A helix-borne tyrosine, offering both an aromatic face and a hydroxyl, is the landmark of this site on a bacterial Hpt domain-containing protein. The structures and binding changes below are computational predictions, not observations.

Target: MTGDGLSSPVDLSYLQEYTDGDTEMIASLLDVFRETVSESLEVLKSAIQDPSMASWKSAAHKLKGAAGYVGATHMKALCDTAQNMDEGTLEEKQARFNEILYSYERVTLFLKERKL

Starting antibody Fv: VH: EVKLHQSGAELVNPGASVKISCKAPGYTNTNYSMEWVKQRPGHGLEWIGEIRLNNGKTNYNEKFKDKATFTADTSSNTAYMQLSSLTSDDSAVYYCAKRRVRYWGQGTTVTVSS VL: DIELTQSPSSMYASLGERVTITCKASQDDAVIINWFQQKPGKSPKTLIYHNSNLADGVPSRFSGSGSGQDYSLIISSLEFEDMGIYYCLQLSISKNTFGGGTKLELK

Here is the predicted structure of the unmutated complex.
Amino acid sequence: MTGDGLSSPVDLSYLQEYTDGDTEMIASLLDVFRETVSESLEVLKSAIQDPSMASWKSAAHKLKGAAGYVGATHMKALCDTAQNMDEGTLEEKQARFNEILYSYERVTLFLKERKL
Amino acid sequence: EVKLHQSGAELVNPGASVKISCKAPGYTNTNYSMEWVKQRPGHGLEWIGEIRLNNGKTNYNEKFKDKATFTADTSSNTAYMQLSSLTSDDSAVYYCAKRRVRYWGQGTTVTVSS
Amino acid sequence: DIELTQSPSSMYASLGERVTITCKASQDDAVIINWFQQKPGKSPKTLIYHNSNLADGVPSRFSGSGSGQDYSLIISSLEFEDMGIYYCLQLSISKNTFGGGTKLELK
């Protein structure tokens, strides 16, 4: 078993490289990330009930982009999977939403522990 | 505060090349990207690209990939941009910038004579 | 290709007036915008970074707002020292794109 929690929910080296280690810019980028995710998660949740996939794909795309900016690679991969759904039952969309929400909660806890 | 210092103005002939330097004093850390920006007289700002000082990795705006070449000297904390095959369209002020174009150098004016 | 459409290209405004300058991103992605002011003969100066964060030493009359594809720089009450050219910049992981600029002149 390789899983001792080995993959951090956020790649701090990626985040530091992107911002050149500027703590003020790290903080502001994380604020934009949280705002974008909060808004897009609400849209994604509402889209579970929508038989059209348009709002679902759009919200998943924005979540994927936001996760990419902060190096949340696992969350990004989950959002990519959701973005590429051409159709889905309520149960399938609910499961994809729950996975993304859980990954975001891991990201949030990780950042909170570091006072970010 | 980061202060970026660029080399002085250049007057060059058409078809020649010019090399502009940008130094980030006060740092021993070279783990950052230096970005380059062009501004022609009476025109807006254009992003040329960037170079990461510690490993030399470059990323060019496609428009400039055949015009600009970035290099860096890690030991002197200095980035360079070479512009080749100069024409009058290359007459501009060139800026270096750091931290996603947040800190700017003073600019280097390049004038391509007729 | 990412394009950033800035408007207006120039404008006149009176002292004390509220000024709004807009940038529209060509794609509805997660968007990160910086705003800059440039005085004649000087390097650009960062006003707002990452959509709405005021840079150090920038007066509180400047603010940034927006969502989706539409972003704005707002000067709540124009002062004489605010004359100049304003630029937006869209940041992405692989490339950065400037808007065309807005020249702000005193009426």

Numbering is sequential along each chain. H: and L: mark the binder's heavy and light chains, and target residues have no prefix. Initially the light chain meets that tyrosine, Tyr69, while heavy-chain arginines face the acidic Glu17, Asp20, Asp22 and Glu24. Each design mutates the template, the best sequence so far, and is compared with it.

## Design 1

Problem: With H:p.Tyr32Ser + H:p.Arg52Asn, is predicted binding tightened or loosened?

Solution: Loosened. In the template, H:Tyr32 (CDR-H1) rests against Asp20, and H:Arg52 (CDR-H2) forms salt bridges with Glu17 and Asp20. No reliable pose emerges, perhaps because short, neutral replacements supply neither reach nor charge.

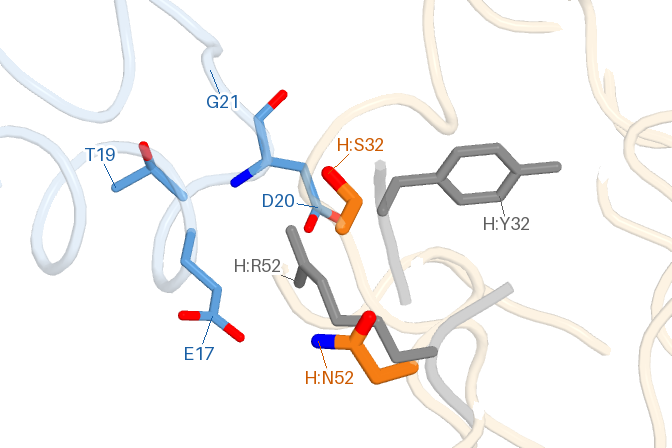
H:p.Tyr32Ser + H:p.Arg52Asn overlaid on the earlier pose near Glu17 and Asp20, with old side chains gray, new ones orange and target residues blue. Dashes in these pictures mark polar contacts in a single prediction; some don't hold up in repeat predictions, and the text doesn't count them.

## Design 2

Problem: In which direction does L:p.Ala30Ile + L:p.Ser94Tyr push predicted binding?

Solution: Upward, making this the template. L:Ala30 (CDR-L1) touches Tyr69 and hydrogen-bonds to it through the backbone. Isoleucine loses that bond but reaches Val32 and Phe33 too, plausibly filling a hydrophobic patch. L:94 (CDR-L3) makes no lasting contact either way, though an indirect contribution is possible.

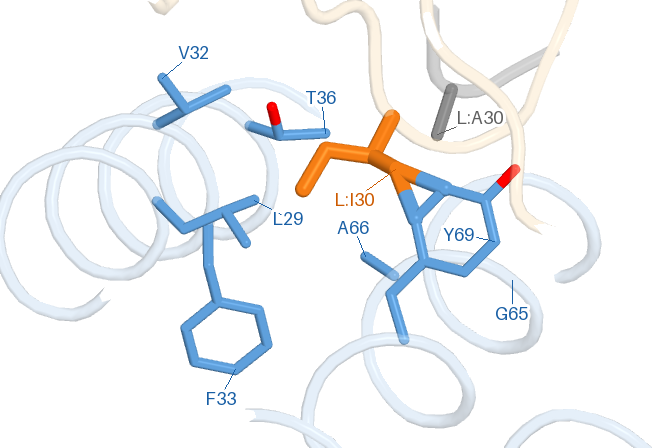
L:p.Ala30Ile beside Val32, Phe33 and Tyr69.

## Design 3

Problem: Does H:p.Tyr32Asp + H:p.Arg99Met tend to improve or spoil modelled binding?

Solution: It tends to spoil it badly, leaving no dependable pose. Aspartate replaces a ring lying against Asp20, while methionine removes a CDR-H3 positive charge beside Asp22. Both changes probably suit this acidic loop poorly.

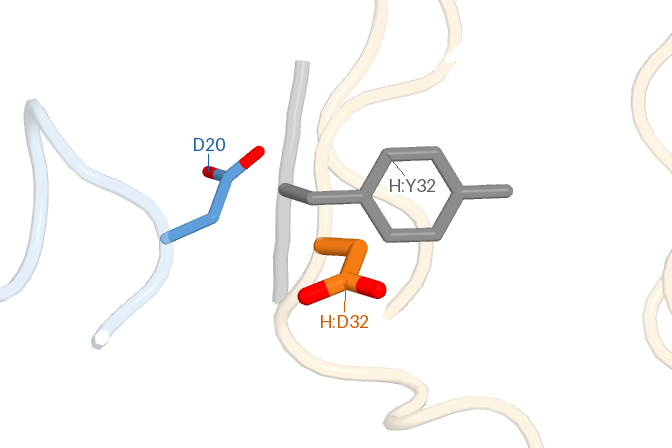
H:p.Tyr32Asp beside Asp20.

## Design 4

Problem: In the model, does L:p.Asp29Ser + L:p.Ile32Leu tighten or loosen the complex?

Solution: Neither, so the template stays. In CDR-L1, leucine extends L:32's contact from Leu29 to Met25 and Ser28. However, L:29 leaves Gly65, and L:His50 loses its hydrogen bond to Ser28. Gains and losses may cancel.

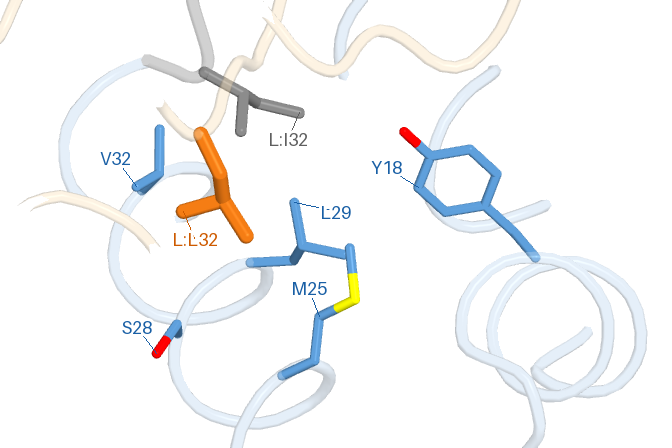
L:p.Ile32Leu beside Met25, Ser28 and Leu29.

## Design 5

Problem: Is L:p.Asn53Lys + L:p.Ile93Pro predicted to be favourable for binding?

Solution: Yes, and both mutations enter the template. L:Asn53 (CDR-L2) only grazes Ser28, whereas the longer, positive lysine hydrogen-bonds to it and forms a salt bridge with Glu24. Proline retains L:93's packing against Tyr18 and Tyr69 and may stiffen CDR-L3. Either could contribute.

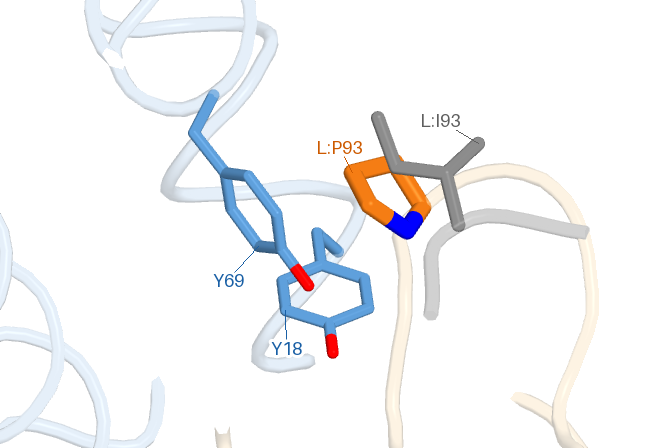
L:p.Ile93Pro beside Tyr18 and Tyr69.

## Design 6

Problem: Is the H:p.Arg52Tyr + L:p.Leu91Tyr variant expected to bind worse?

Solution: Yes, worse. H:Tyr52 touches Asp20 but forfeits arginine's salt bridge there and its hydrogen bond to the Glu17 backbone. In CDR-L3, L:91 trades a backbone hydrogen bond to Tyr69 for contact with Met25. The new packing seems poor compensation.

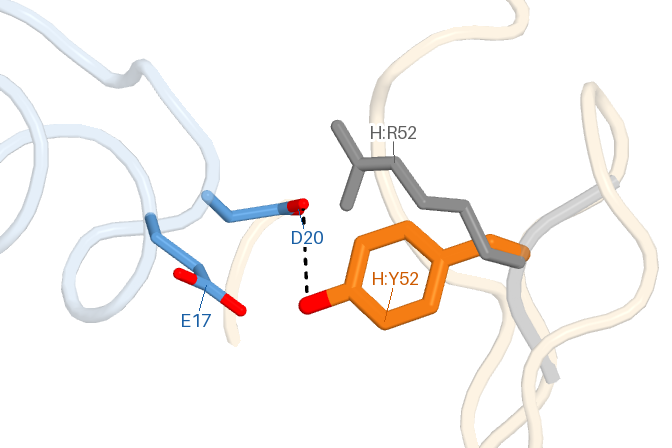
H:p.Arg52Tyr near Glu17 and Asp20, with the old binder overlaid on the new pose.

## Design 7

Problem: With L:p.Ile30Asn + L:p.Pro93Gly, is computed binding tightened or loosened?

Solution: Greatly loosened, with no trustworthy pose. The template's L:Ile30 covers Val32, Phe33, Ala66 and Tyr69, and L:Pro93 meets Tyr18 and Tyr69. Polar asparagine and flexible glycine presumably strip away this hydrophobic support.

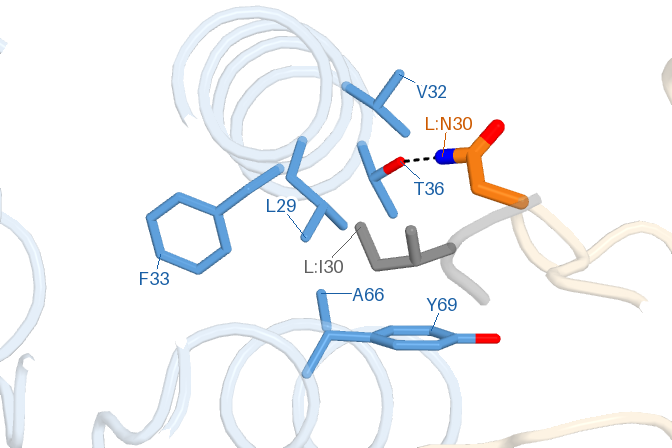
L:p.Ile30Asn beside Val32, Phe33, Ala66 and Tyr69.

## Design 8

Problem: Which way does L:p.Asp29Ala + L:p.His50Asn move predicted binding?

Solution: Downward. Asparagine at L:50 (CDR-L2) still touches Met25 and Ser28 but lacks histidine's hydrogen bond to Ser28, and L:Lys53 loses its bonds to Glu24 and Ser28. L:29 gives up only glancing contacts, so the disrupted polar network is the likelier cause.

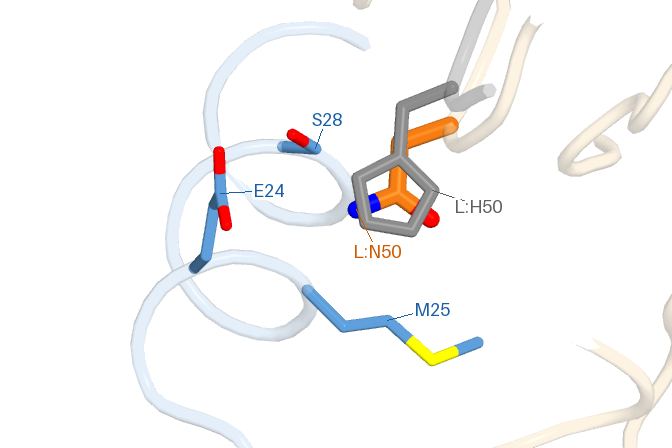
L:p.His50Asn beside Glu24, Met25 and Ser28.

## Design 9

Problem: Does H:p.Asn31Glu + H:p.Arg100Ile tend to improve or spoil predicted binding?

Solution: It spoils it severely. H:Arg100 (CDR-H3) hydrogen-bonds to the Tyr18 backbone and touches Met25, whereas isoleucine merely lies against Glu17 and Tyr18. H:31 (CDR-H1), formerly brushing Asp20, now brings negative charge near Glu17. The pose shifts and H:Tyr32 and H:Ser33 let go of Asp20, which new bonds elsewhere apparently cannot offset.

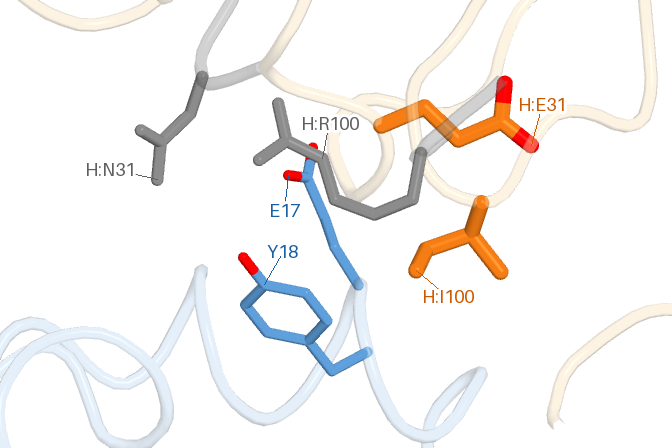
H:p.Asn31Glu + H:p.Arg100Ile near Glu17 and Tyr18, with the old binder overlaid on the new pose.

## Design 10

Problem: In the model, does H:p.Arg100Leu + L:p.Tyr49Asp tighten or loosen the complex?

Solution: It loosens it sharply, and no credible pose results. Leucine cannot reproduce arginine's side-chain hydrogen bonding. The framework residue L:Tyr49 both touches and hydrogen-bonds to Glu24, which aspartate would probably repel.

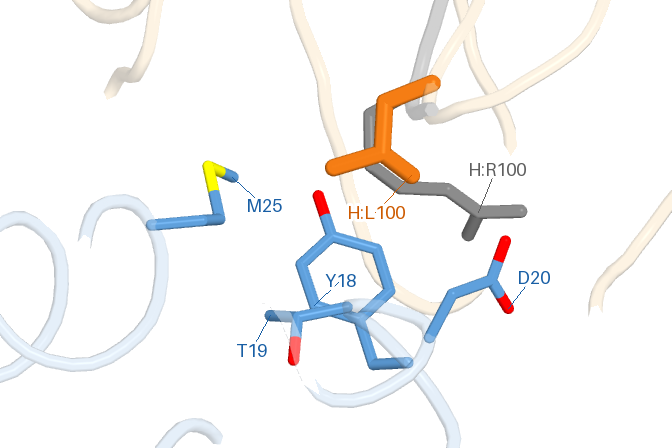
H:p.Arg100Leu beside Tyr18, Asp20 and Met25.

## Design 11

Problem: Is H:p.Ser33Gly + L:p.Tyr49Pro a favourable change for modelled binding?

Solution: No, unfavourable. Glycine preserves the backbone hydrogen bond from H:33 (CDR-H1) to Asp20. Proline, however, abandons Glu24, and L:Lys53 loses its bonds to Glu24 and Ser28. Suspicion therefore falls mainly on L:49.

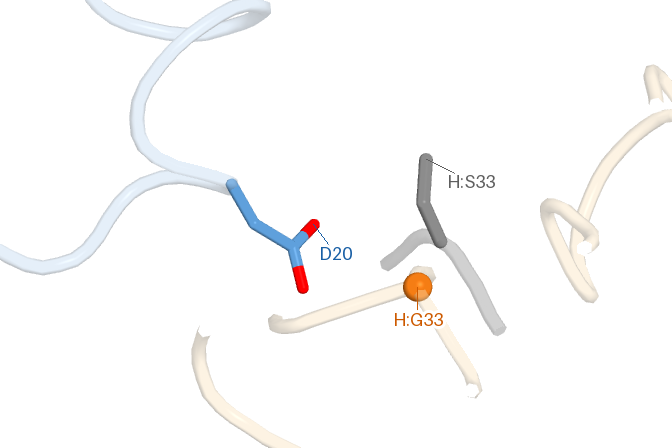
H:p.Ser33Gly beside Asp20.

## Design 12

Problem: Is the L:p.Ile30Tyr + L:p.Tyr49His variant predicted to bind worse?

Solution: Yes, far worse. L:Tyr30 touches Leu29 and Val32 but loses Phe33, Ala66 and Tyr69, suggesting that the ring fits poorly. Histidine, shorter than the tyrosine it replaces, fails to hold Glu24.

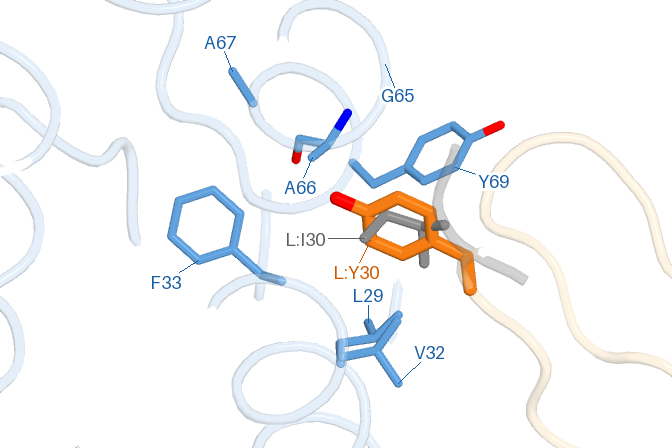
L:p.Ile30Tyr among Leu29, Val32, Phe33 and Tyr69.

## Design 13

Problem: With L:p.Tyr49Ile + L:p.Asn51Phe, is predicted binding tightened or loosened?

Solution: Much loosened. Isoleucine exchanges the Glu24 hydrogen bond for Met25 packing, and phenylalanine at L:51 (CDR-L2) turns a faint Val32 contact into a firm one. Meanwhile the H:Arg99–Asp22 salt bridge and L:Lys53–Ser28 hydrogen bond disappear. Added hydrophobic contact seems unable to replace these polar links.

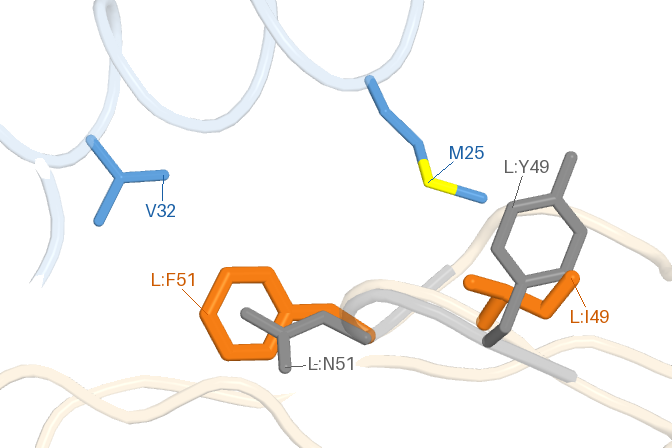
L:p.Tyr49Ile + L:p.Asn51Phe near Met25 and Val32, with the old binder overlaid on the new pose.

## Design 14

Problem: In which direction does L:p.Asp28Glu + L:p.Leu91Tyr push computed binding?

Solution: Steeply downward, without a reliable pose. L:Asp28 (CDR-L1) forms a salt bridge with Lys62, and L:Leu91's backbone bonds to Tyr69. Glutamate keeps the charge, so extra length there or bulk at L:91 may be responsible, but no contacts are available to decide.

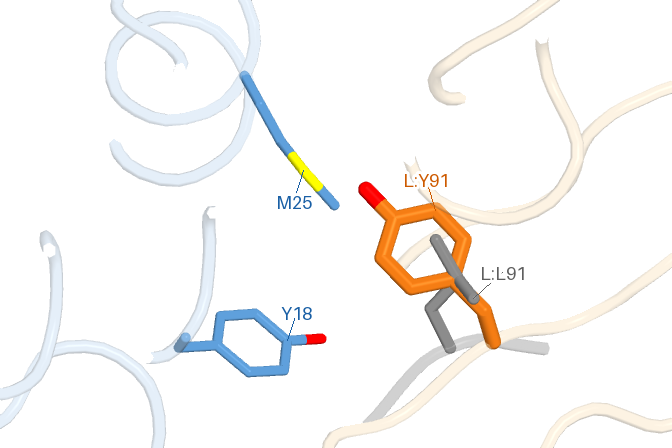
L:p.Leu91Tyr beside Tyr18 and Met25.

## Design 15

Problem: Does L:p.Leu91Tyr + L:p.Pro93Met tend to improve or spoil modelled binding?

Solution: It tends to spoil it. L:Tyr91 keeps the backbone bond to Tyr69 and adds Met25, while methionine adds Tyr14 to proline's contacts. Although H:Arg102 (CDR-H3) loses its Asp22 salt bridge, the contacts do not clearly explain the decline.

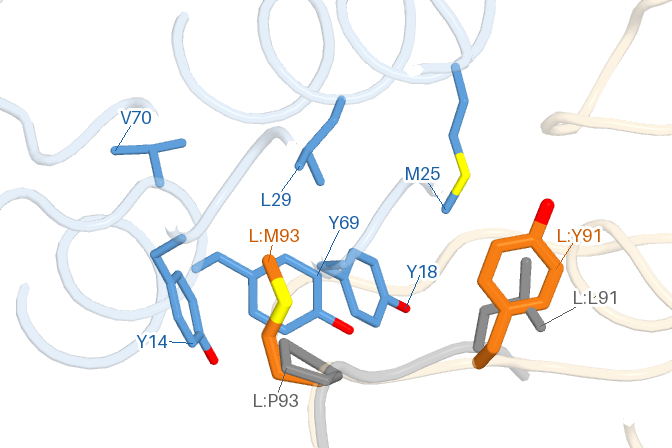
L:p.Leu91Tyr + L:p.Pro93Met among Tyr14, Tyr18, Met25 and Tyr69.

## Design 16

Problem: In the model, does L:p.Asp28Gly + L:p.Ile32Arg tighten or loosen the complex?

Solution: It loosens it drastically, and the pose becomes uncertain. Glycine removes the charge that pairs with Lys62. Arginine puts a long, charged side chain where isoleucine meets the hydrophobic Leu29, probably a mismatch.

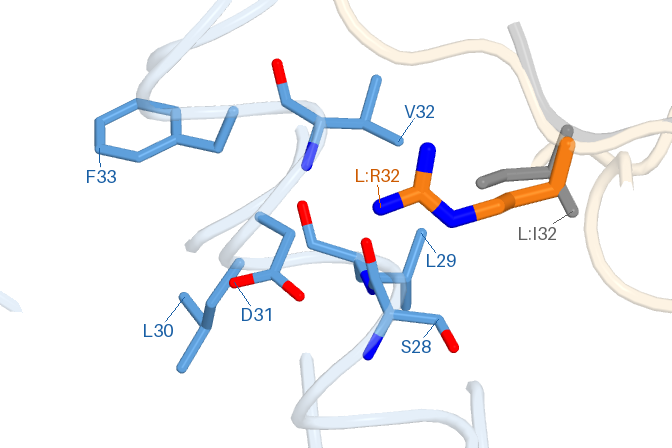
L:p.Ile32Arg overlaid on the earlier pose near Ser28, Leu29 and Val32.

## Design 17

Problem: Is H:p.Ser33Leu + L:p.Ile32Leu predicted to be favourable for binding?

Solution: Yes, and both mutations are kept. H:Leu33 retains the backbone bond to Asp20 and now packs against it, as H:Tyr32 withdraws. L:Leu32 again spreads from Leu29 to Met25 and Ser28, and H:Arg99 gains a salt bridge with Glu24. Design 4, where L:Leu32 brought no net gain, had a different partner mutation and template, so credit remains shared.

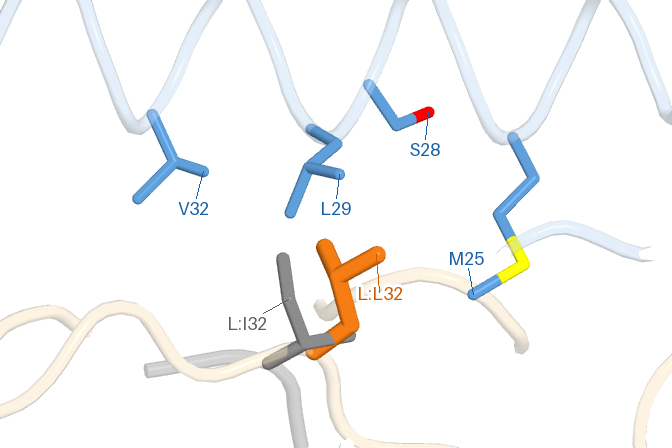
L:p.Ile32Leu beside Met25, Ser28 and Leu29.

## What the target wants

Design 17 is the best overall, combining H:p.Ser33Leu + L:p.Ala30Ile + L:p.Ile32Leu + L:p.Asn53Lys + L:p.Ile93Pro + L:p.Ser94Tyr. It is predicted to bind far better than the start, with moderate confidence in the interface.

Final sequence: VH: EVKLHQSGAELVNPGASVKISCKAPGYTNTNYLMEWVKQRPGHGLEWIGEIRLNNGKTNYNEKFKDKATFTADTSSNTAYMQLSSLTSDDSAVYYCAKRRVRYWGQGTTVTVSS VL: DIELTQSPSSMYASLGERVTITCKASQDDIVLINWFQQKPGKSPKTLIYHNSKLADGVPSRFSGSGSGQDYSLIISSLEFEDMGIYYCLQLSPYKNTFGGGTKLELK

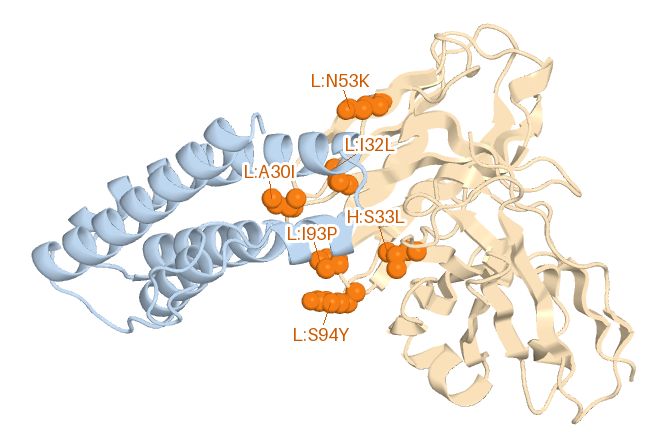
The final complex, with the target pale blue, the binder pale orange and side chains differing from the start as orange spheres.

The predictions favor positive charge along the acidic stretch from Glu17 to Glu24: arginines at H:52, H:99, H:100 and H:102, and lysine at L:53. They also favor hydrogen-bonding rings, with L:Tyr49 at Glu24 and L:His50 at Ser28, and aspartate at L:28 opposite Lys62.

Elsewhere they favor moderately sized nonpolar side chains: L:Ile30 against Val32, Phe33, Ala66 and Tyr69, L:Leu32 against Met25 and Leu29, L:Pro93 against the tyrosines, and H:Leu33 beside Asp20.

They disfavor removing the arginines, placing acids near the acidic stretch, replacing L:Tyr49, putting tyrosine at L:30 or L:91, and introducing polar side chains at L:30 or L:32. Since every design pairs mutations, these preferences for individual positions remain inferences.